The target is a YqeY-like protein.

Target sequence: MLIKQIKSDQEDARRAKAALTATLLTTLIGEAMMVAKNDQREAPTDDEVKEVIGRFVKGIRDTRAALEKAGTPADDPRLVTLEEERLVLVRYLPQQLTEAELTSIVTGILEADAKADMKSVMSALKGKYAGQYDGKLASTIVKKALGL

Starting minibinder: SEEIDNKIITKWEAFRILAPYLPGLAIKLAKKYGGDDNDAYDLLEEFVAYHSLSEALSGDKPGVITIKKLKEIMKEYQKLLIEFAKEYFKALQ

Modelled complex:
């Protein structure tokens, strides 16, 4: 069970005095356990845990985007910390496609199908790469590639 | 001051302020009831299962929160955690 692995990693982080990881995982566990308790179950499913992780990653991504728009340099401690947090969390998800990899996949789909549209490209991504990309980023890349 | 209270920060920045604040309080509360740091993390884990941090940081505007609102959330969570710890550590006896 994914929640048990995360609890074990949180205990390891506490033992190692890795405060960033320990705090991040403690709050993740609490948010994930809330999903199960609201449904009167003892533990969240792996899919429920991954959904909670996705919400945390989205928060990190949105904050990074805001700091970058404000002109924050890449070596700013806030951006460094956000990346460290993201790396801790994505370990529990299927391997994520980079923006470059996702763009290459989308371009390949369009080259293989002259009649591809938003629906067909998004469906093809979901069919082969479900859970390996951010849906908003994929939608943005597909729209750009289609000239929309 | 009122100018600082109206300053806007991102919800993830607010989460990073709130996240270390709660473990610090939980450690103090666990010690008060004869527990250790592991008891504090267990207390916090259970507390967050009933009091979602992401929902508490939901504001009127997407993605941001005022420092005033964050201070209000911190005060409310302090009260809630103190009351929760009483019940939590009683239940362990």
């Amino acid at each position: 069970m994914l929640i048990k692995q995360i609890k074990s990693d949180q205990e390891d982080a506490r033992r190692a005095k890795a405060a960033l990881t320990a705090t991040l995982l403690t709050t993740l566990i609490g948010e994930a356990m809330m999903v199960a308790k609201n449904d009167q179950r003892e533990a969240p499913t792996d899919d429920e845990v991954k959904e909670v992780i996705g919400r945390f990653v989205k928060g990190i991504r949105d904050t990074r985007a805001a700091l970058e728009k404000a002109g924050t340099p890449a070596d700013d401690p806030r951006l460094v910390t956000l990346e460290e947090e993201r790396l801790v969390l994505v370990r529990y998800l299927p391997q994520q496609l980079t923006e470059a990899e996702l763009t290459s996949i989308v371009t390949g789909i369009l080259e293989a199908d002259a009649k591809a549209d938003m629906k067909s490209v998004m469906s093809a991504l979901k069919g082969k790469y479900a859970g390996q990309y951010d849906g908003k980023l994929a939608s943005t890349i597909v729209k750009k590639a289609l000239g929309l | 001051s009122e100018e600082i209270d109206n300053k806007i920060i991102t919800k993830w920045e607010a989460f990073r302020i709130l996240a270390p604040y709660l473990p610090g309080l939980a450690i103090k509360l666990a010690k008060k009831y004869g527990g250790d740091d592991n008891d504090a993390y267990d207390l916090l884990e259970e507390f967050v299962a009933y009091h979602s941090l992401s929902e508490a940081l939901s504001g009127d505007k997407p993605g941001v929160i005022t420092i005033k609102k964050l201070k209000e959330i911190m005060k409310e969570y302090q009260k809630l955690l103190i009351e929760f710890a009483k019940e939590y550590f009683k239940a362990l006896q």

All structures and changes in binding described here come from prediction, not measurement.

## Position 20

What does arginine in place of the binder's Pro20 do? This second-helix proline has no contacts to assign, because the starting design cannot be placed reliably on the target.

It brings a large predicted gain and is carried forward. Arg20 forms a salt bridge with the target's Glu85, which may anchor the binder, though removing a proline could also steady the helix.

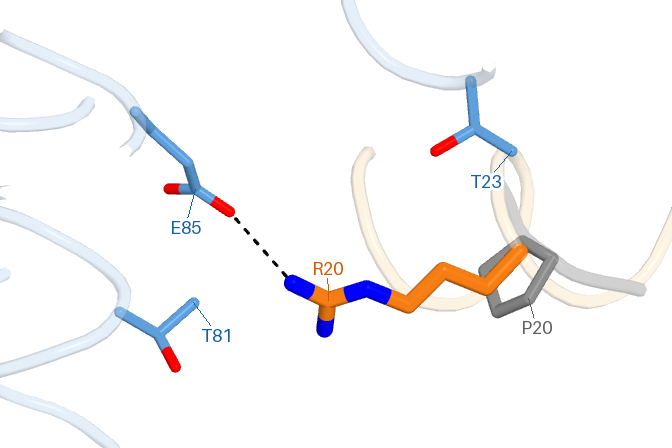
Arginine (orange) in place of Pro20 (gray), with target residues Thr23, Thr81 and Glu85 (blue). Here and below, any dashes link polar atoms that lie close in one sampled model; the text follows the consensus of the predictions, so the two can differ.

## Position 10

The binder's Thr10, in the first strand, hydrogen-bonds to the target's Thr63 and packs against it. How does tyrosine in its place fare?

The mutant is far inferior by the score. Tyr10 rests on the target's Ala66 instead, and the binder's Arg16 loses hydrogen bonds to the target's Thr23 and Leu20 backbone. The bulky ring probably shifts the binder.

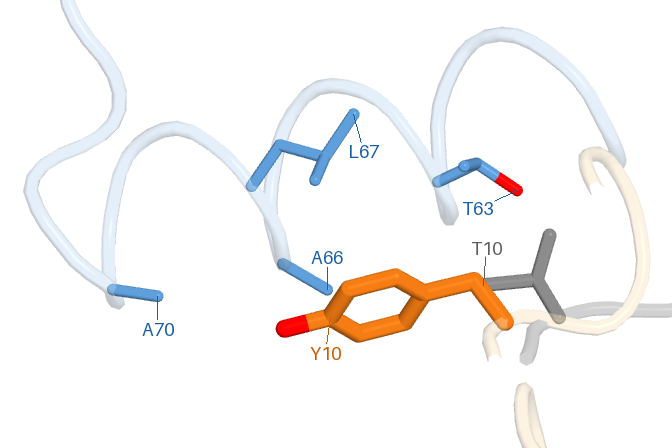
Tyrosine in place of Thr10, with target residues Thr63, Ala66, Leu67 and Ala70.

## Position 10 again

What about serine in place of the binder's Thr10, against the same target threonine?

This is strongly disfavored by the calculation. Ser10 keeps the hydrogen bond but not the packing, and contacts with the target's Thr23 and Thr27 are lost elsewhere. In this pose, threonine's compact pairing of hydroxyl and methyl seems to matter.

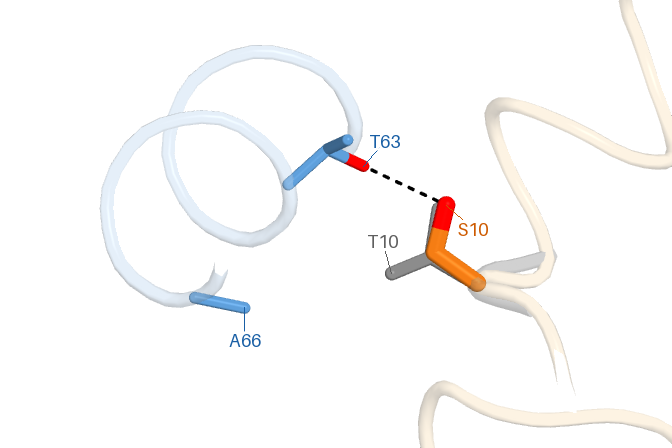
Serine in place of Thr10, with target residues Thr63 and Ala66.

## Position 50

In the binder's third helix, Tyr50 lies against the target's Lys37. What happens with asparagine in its place?

The result is a predicted loss. Asn50 hydrogen-bonds to that lysine, apparently a poor exchange for a broad ring lying along its hydrocarbon stem.

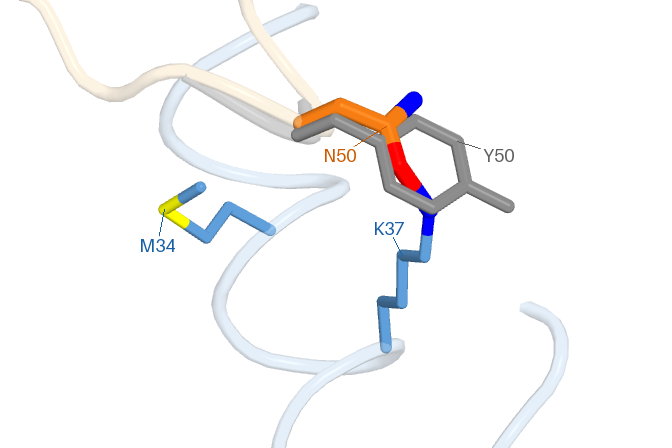
Asparagine in place of Tyr50, with target residues Met34 and Lys37.

## Position 48

Val48, also in the binder's third helix, nestles against the target's Gly30 and Glu31. Does threonine in its place matter?

The mutation is expected to hurt. Thr48 only grazes the target's Thr26, Gly30 and Met34, and the binder's Asp42 loses its salt bridge to the target's Arg14. Threonine resembles valine in shape, so its polarity is the likely problem.

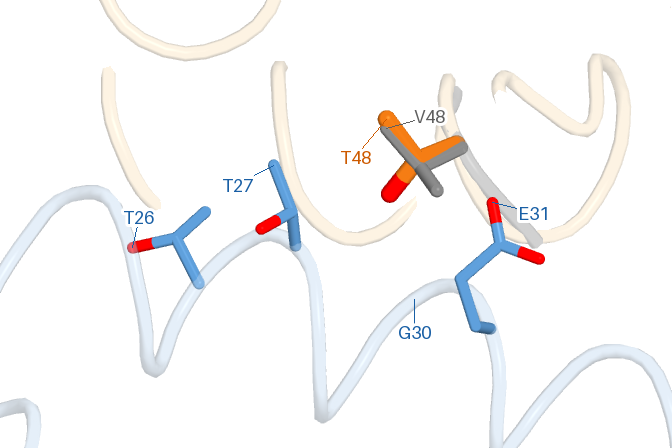
Threonine in place of Val48, with target residues Thr26, Thr27, Gly30 and Glu31.

## Position 50 again

How does glutamate do in place of the binder's Tyr50, which leans on the target's Lys37?

It is inferior by the score to the best design so far, although Glu50 forms a salt bridge with that lysine. Together with the asparagine mutant, this suggests that packing is worth more here than a polar pairing, for which water competes.

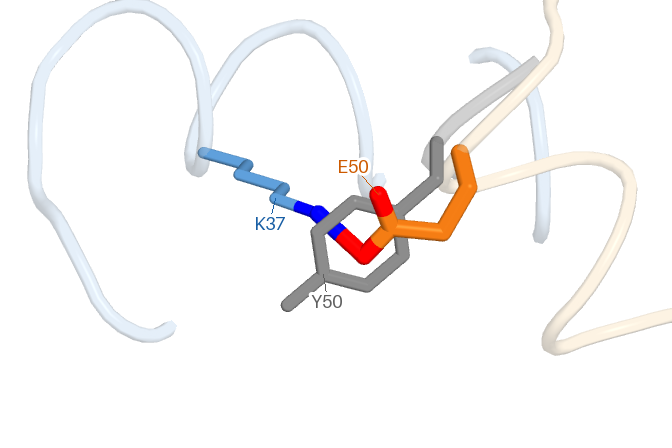
Glutamate in place of Tyr50, with target residue Lys37.

## Position 12

Trp12, in the binder's second helix, touches the target's Leu24, Phe56, Gly59, Ile60 and Glu85, and hydrogen-bonds to that glutamate. What follows from serine in its place?

The mutation is predicted to be advantageous and joins Arg20 in the best design so far. Ser12 sits against the target's Lys58 and Asp62. The binder's Thr10 leaves the target's Thr63 to hydrogen-bond with Asp62, while the binder's Glu13 and Arg16 reach the target's Asp62 and Gly59, respectively. Despite its many contacts, the tryptophan may have held the binder in a less favorable pose.

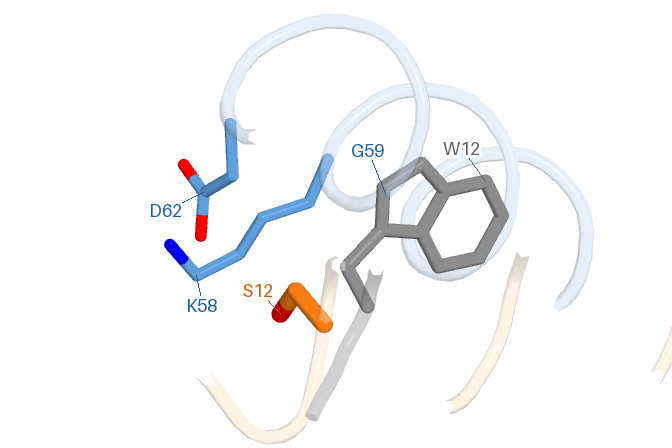
Serine in place of Trp12, with the old binder overlaid on the new pose and target residues Lys58, Gly59 and Asp62.

## Position 15

The binder's Phe15, in the second helix, contacts the target's Glu31, Arg55 and Phe56. What does lysine in its place do?

A large predicted loss follows. Lys15 puts a positive charge near the target's Arg55, and the binder's Thr10 and Ser12 lose their newly made contacts. Repulsion and lost aromatic packing probably both contribute.

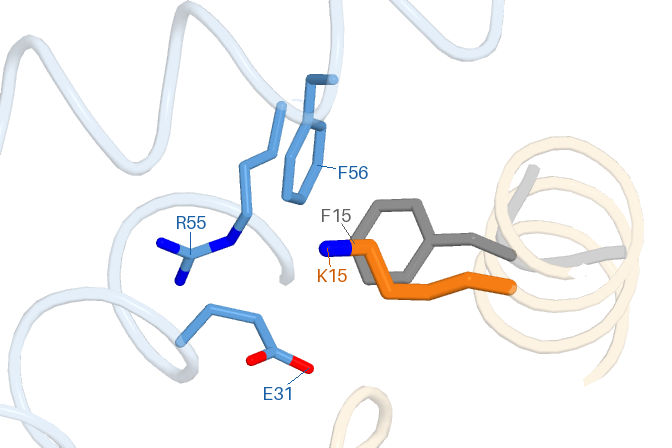
Lysine in place of Phe15, with target residues Glu31, Arg55 and Phe56.

## Position 79

Lys79, in the binder's fifth helix, makes no lasting contact with the target. What is the effect of glutamate in its place?

The charge reversal is predicted to be tolerated, with no clear gain, and is not kept. Glu79 also stays clear of the target, which likely explains the indifference. The binder's Ser54 gains packing against the target's Arg55, to no evident benefit.

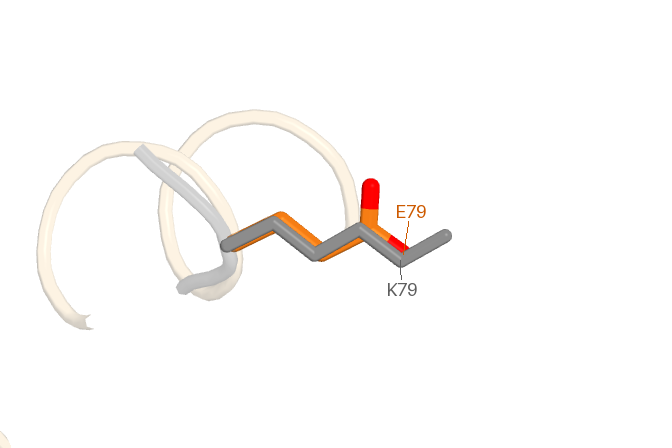
Glutamate in place of Lys79, with no target residue near enough to show.

## Position 38

The binder's Asn38, in the third helix, holds the target's Arg14 through packing and hydrogen bonds, including a backbone bond. How does glutamine in its place compare?

The two designs are about level by the score, and asparagine stays. Gln38 makes the same kinds of contact, so the site seems to have room for a longer amide.

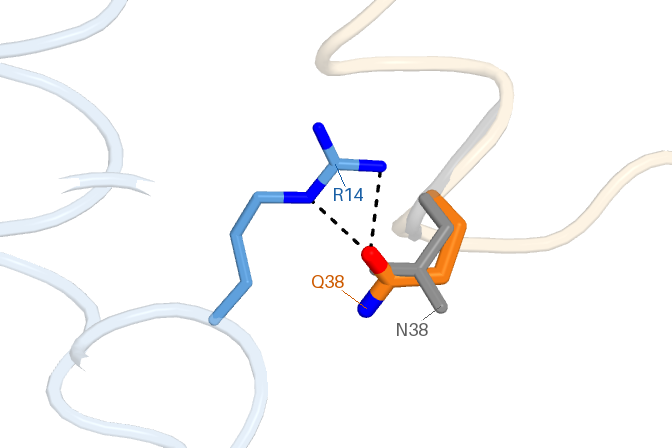
Glutamine in place of Asn38, with target residue Arg14.

## Position 52

Ser52, in a binder loop, hydrogen-bonds to the target's Glu31 and touches its Met34. What comes of lysine in its place?

The calculation strongly disfavors it. Lys52 still touches the methionine but gives up the hydrogen bond and approaches the target's Arg55, which loses its hydrogen bond with the binder's Ser54. As at position 15, like charges probably repel.

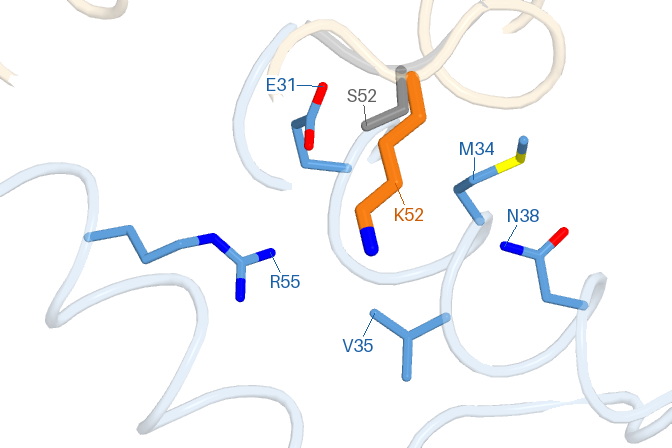
Lysine in place of Ser52, with target residues including Glu31, Met34 and Arg55.

## Position 38 again

What does aspartate do in place of the binder's Asn38, a hydrogen-bond partner of the target's Arg14?

Predicted binding is essentially unchanged, and the mutation is not adopted. Asp38 keeps the packing and backbone bond and forms a salt bridge with the arginine, while the binder's Tyr41 gains contact with the target's Thr26. The cost of stripping water from the charge may offset any benefit.

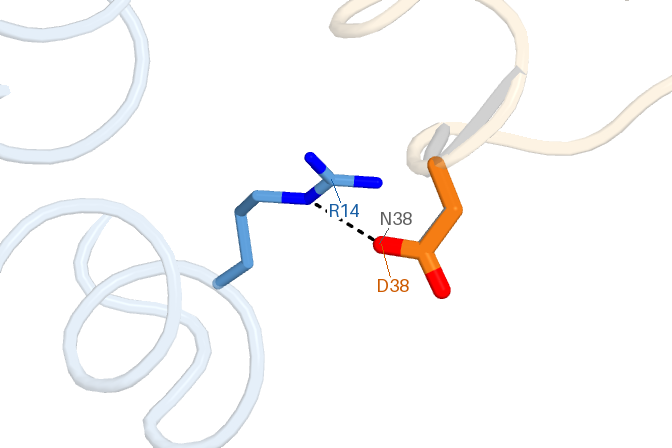
Aspartate in place of Asn38, with target residue Arg14.

## Position 23

Pro23, in the binder's second helix, rests against the target's Thr23. How does leucine in its place fare?

It is expected to help, and this mutant becomes the best design so far. Leu23 touches the same threonine, but the binder's Thr10 returns to the target's Thr63 and the binder's Ser12 moves to the target's Gly59, both leaving its Asp62. Leucine may suit the helix better and offer more nonpolar surface, letting the binder resettle.

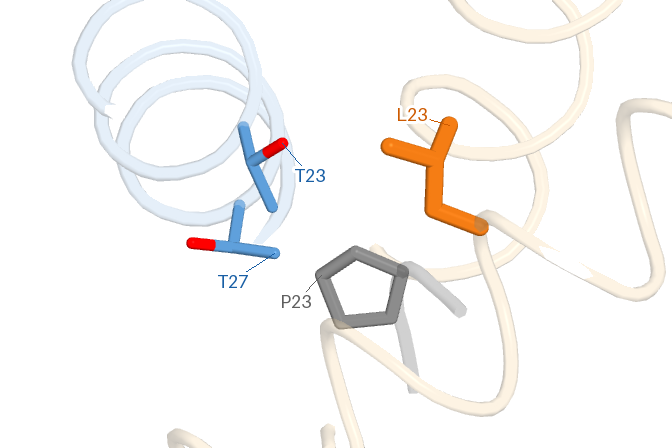
Leucine in place of Pro23, with target residues Thr23 and Thr27.

## Position 49

The binder's Ala49, in the third helix, sits against the target's Lys37. What happens with leucine in its place?

The mutation is predicted to be highly damaging. Leu49 reaches the target's Met33 and makes a backbone hydrogen bond to its Lys37, but the binder's Glu45 loses its hold on the target's Lys7 and Gln10. The extra bulk probably pushes the helix out of position.

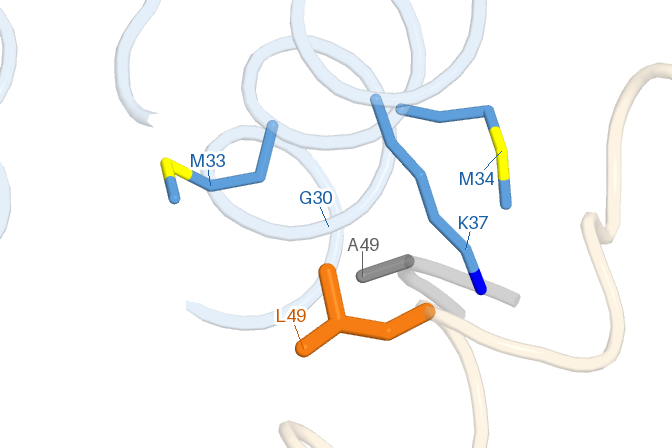
Leucine in place of Ala49, with target residues Gly30, Met33, Met34 and Lys37.

## Position 41

Tyr41, in the binder's third helix, lies across the target's Arg14, Ala22 and Thr26. What is the effect of lysine in its place?

The predicted loss is large, and tyrosine stays. The mutant cannot be placed reliably, so no new contacts can explain the result. Losing the ring and adding positive charge near the target's Arg14 are plausible causes.

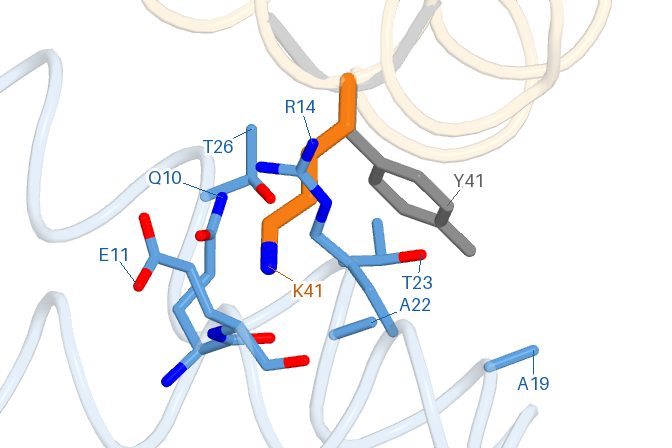
Lysine in place of Tyr41, overlaid on the earlier design's pose, with target residues including Arg14, Ala22 and Thr26.

## What the predictions favor

The best design overall has serine in place of Trp12, arginine in place of Pro20 and leucine in place of Pro23. It is far superior to the start by the score, with a confidently predicted interface.

Final sequence: SEEIDNKIITKSEAFRILARYLLGLAIKLAKKYGGDDNDAYDLLEEFVAYHSLSEALSGDKPGVITIKKLKEIMKEYQKLLIEFAKEYFKALQ

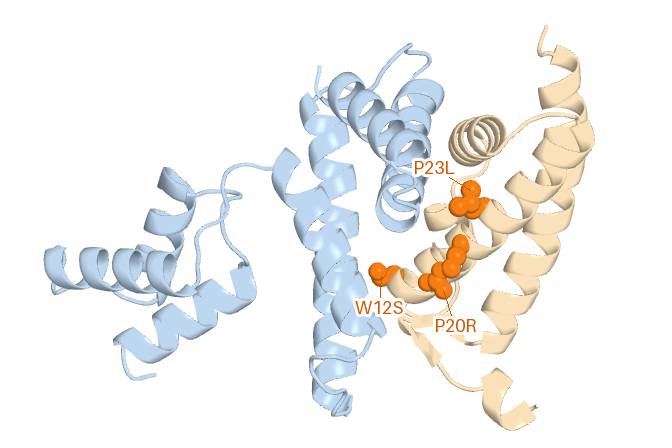
The final complex, with the target pale blue, the binder pale orange and the mutated side chains as orange spheres.

The binder's third helix carries much of the modelled interface. There the predictions favor rings at Tyr41 and Tyr50, a nonpolar Val48 and a small Ala49, while position 38 accepts asparagine, glutamine or aspartate. The binder's Asp42 and Glu45, never mutated, pair with the target's Arg14 and Lys7, respectively.

Elsewhere on the binder, they favor threonine at 10, serines at 12 and 52, an aromatic Phe15, and arginine and leucine over the helical prolines. Arg20 has no steady contact in the final model, where the binder's Arg16 pairs with the target's Glu85, so its lasting value may lie in replacing proline.

They disfavor lysine near the target's Arg55 and probably its Arg14, bulky side chains at binder positions 10, 12 and 49, and trading packing for polar groups at 48 and 50.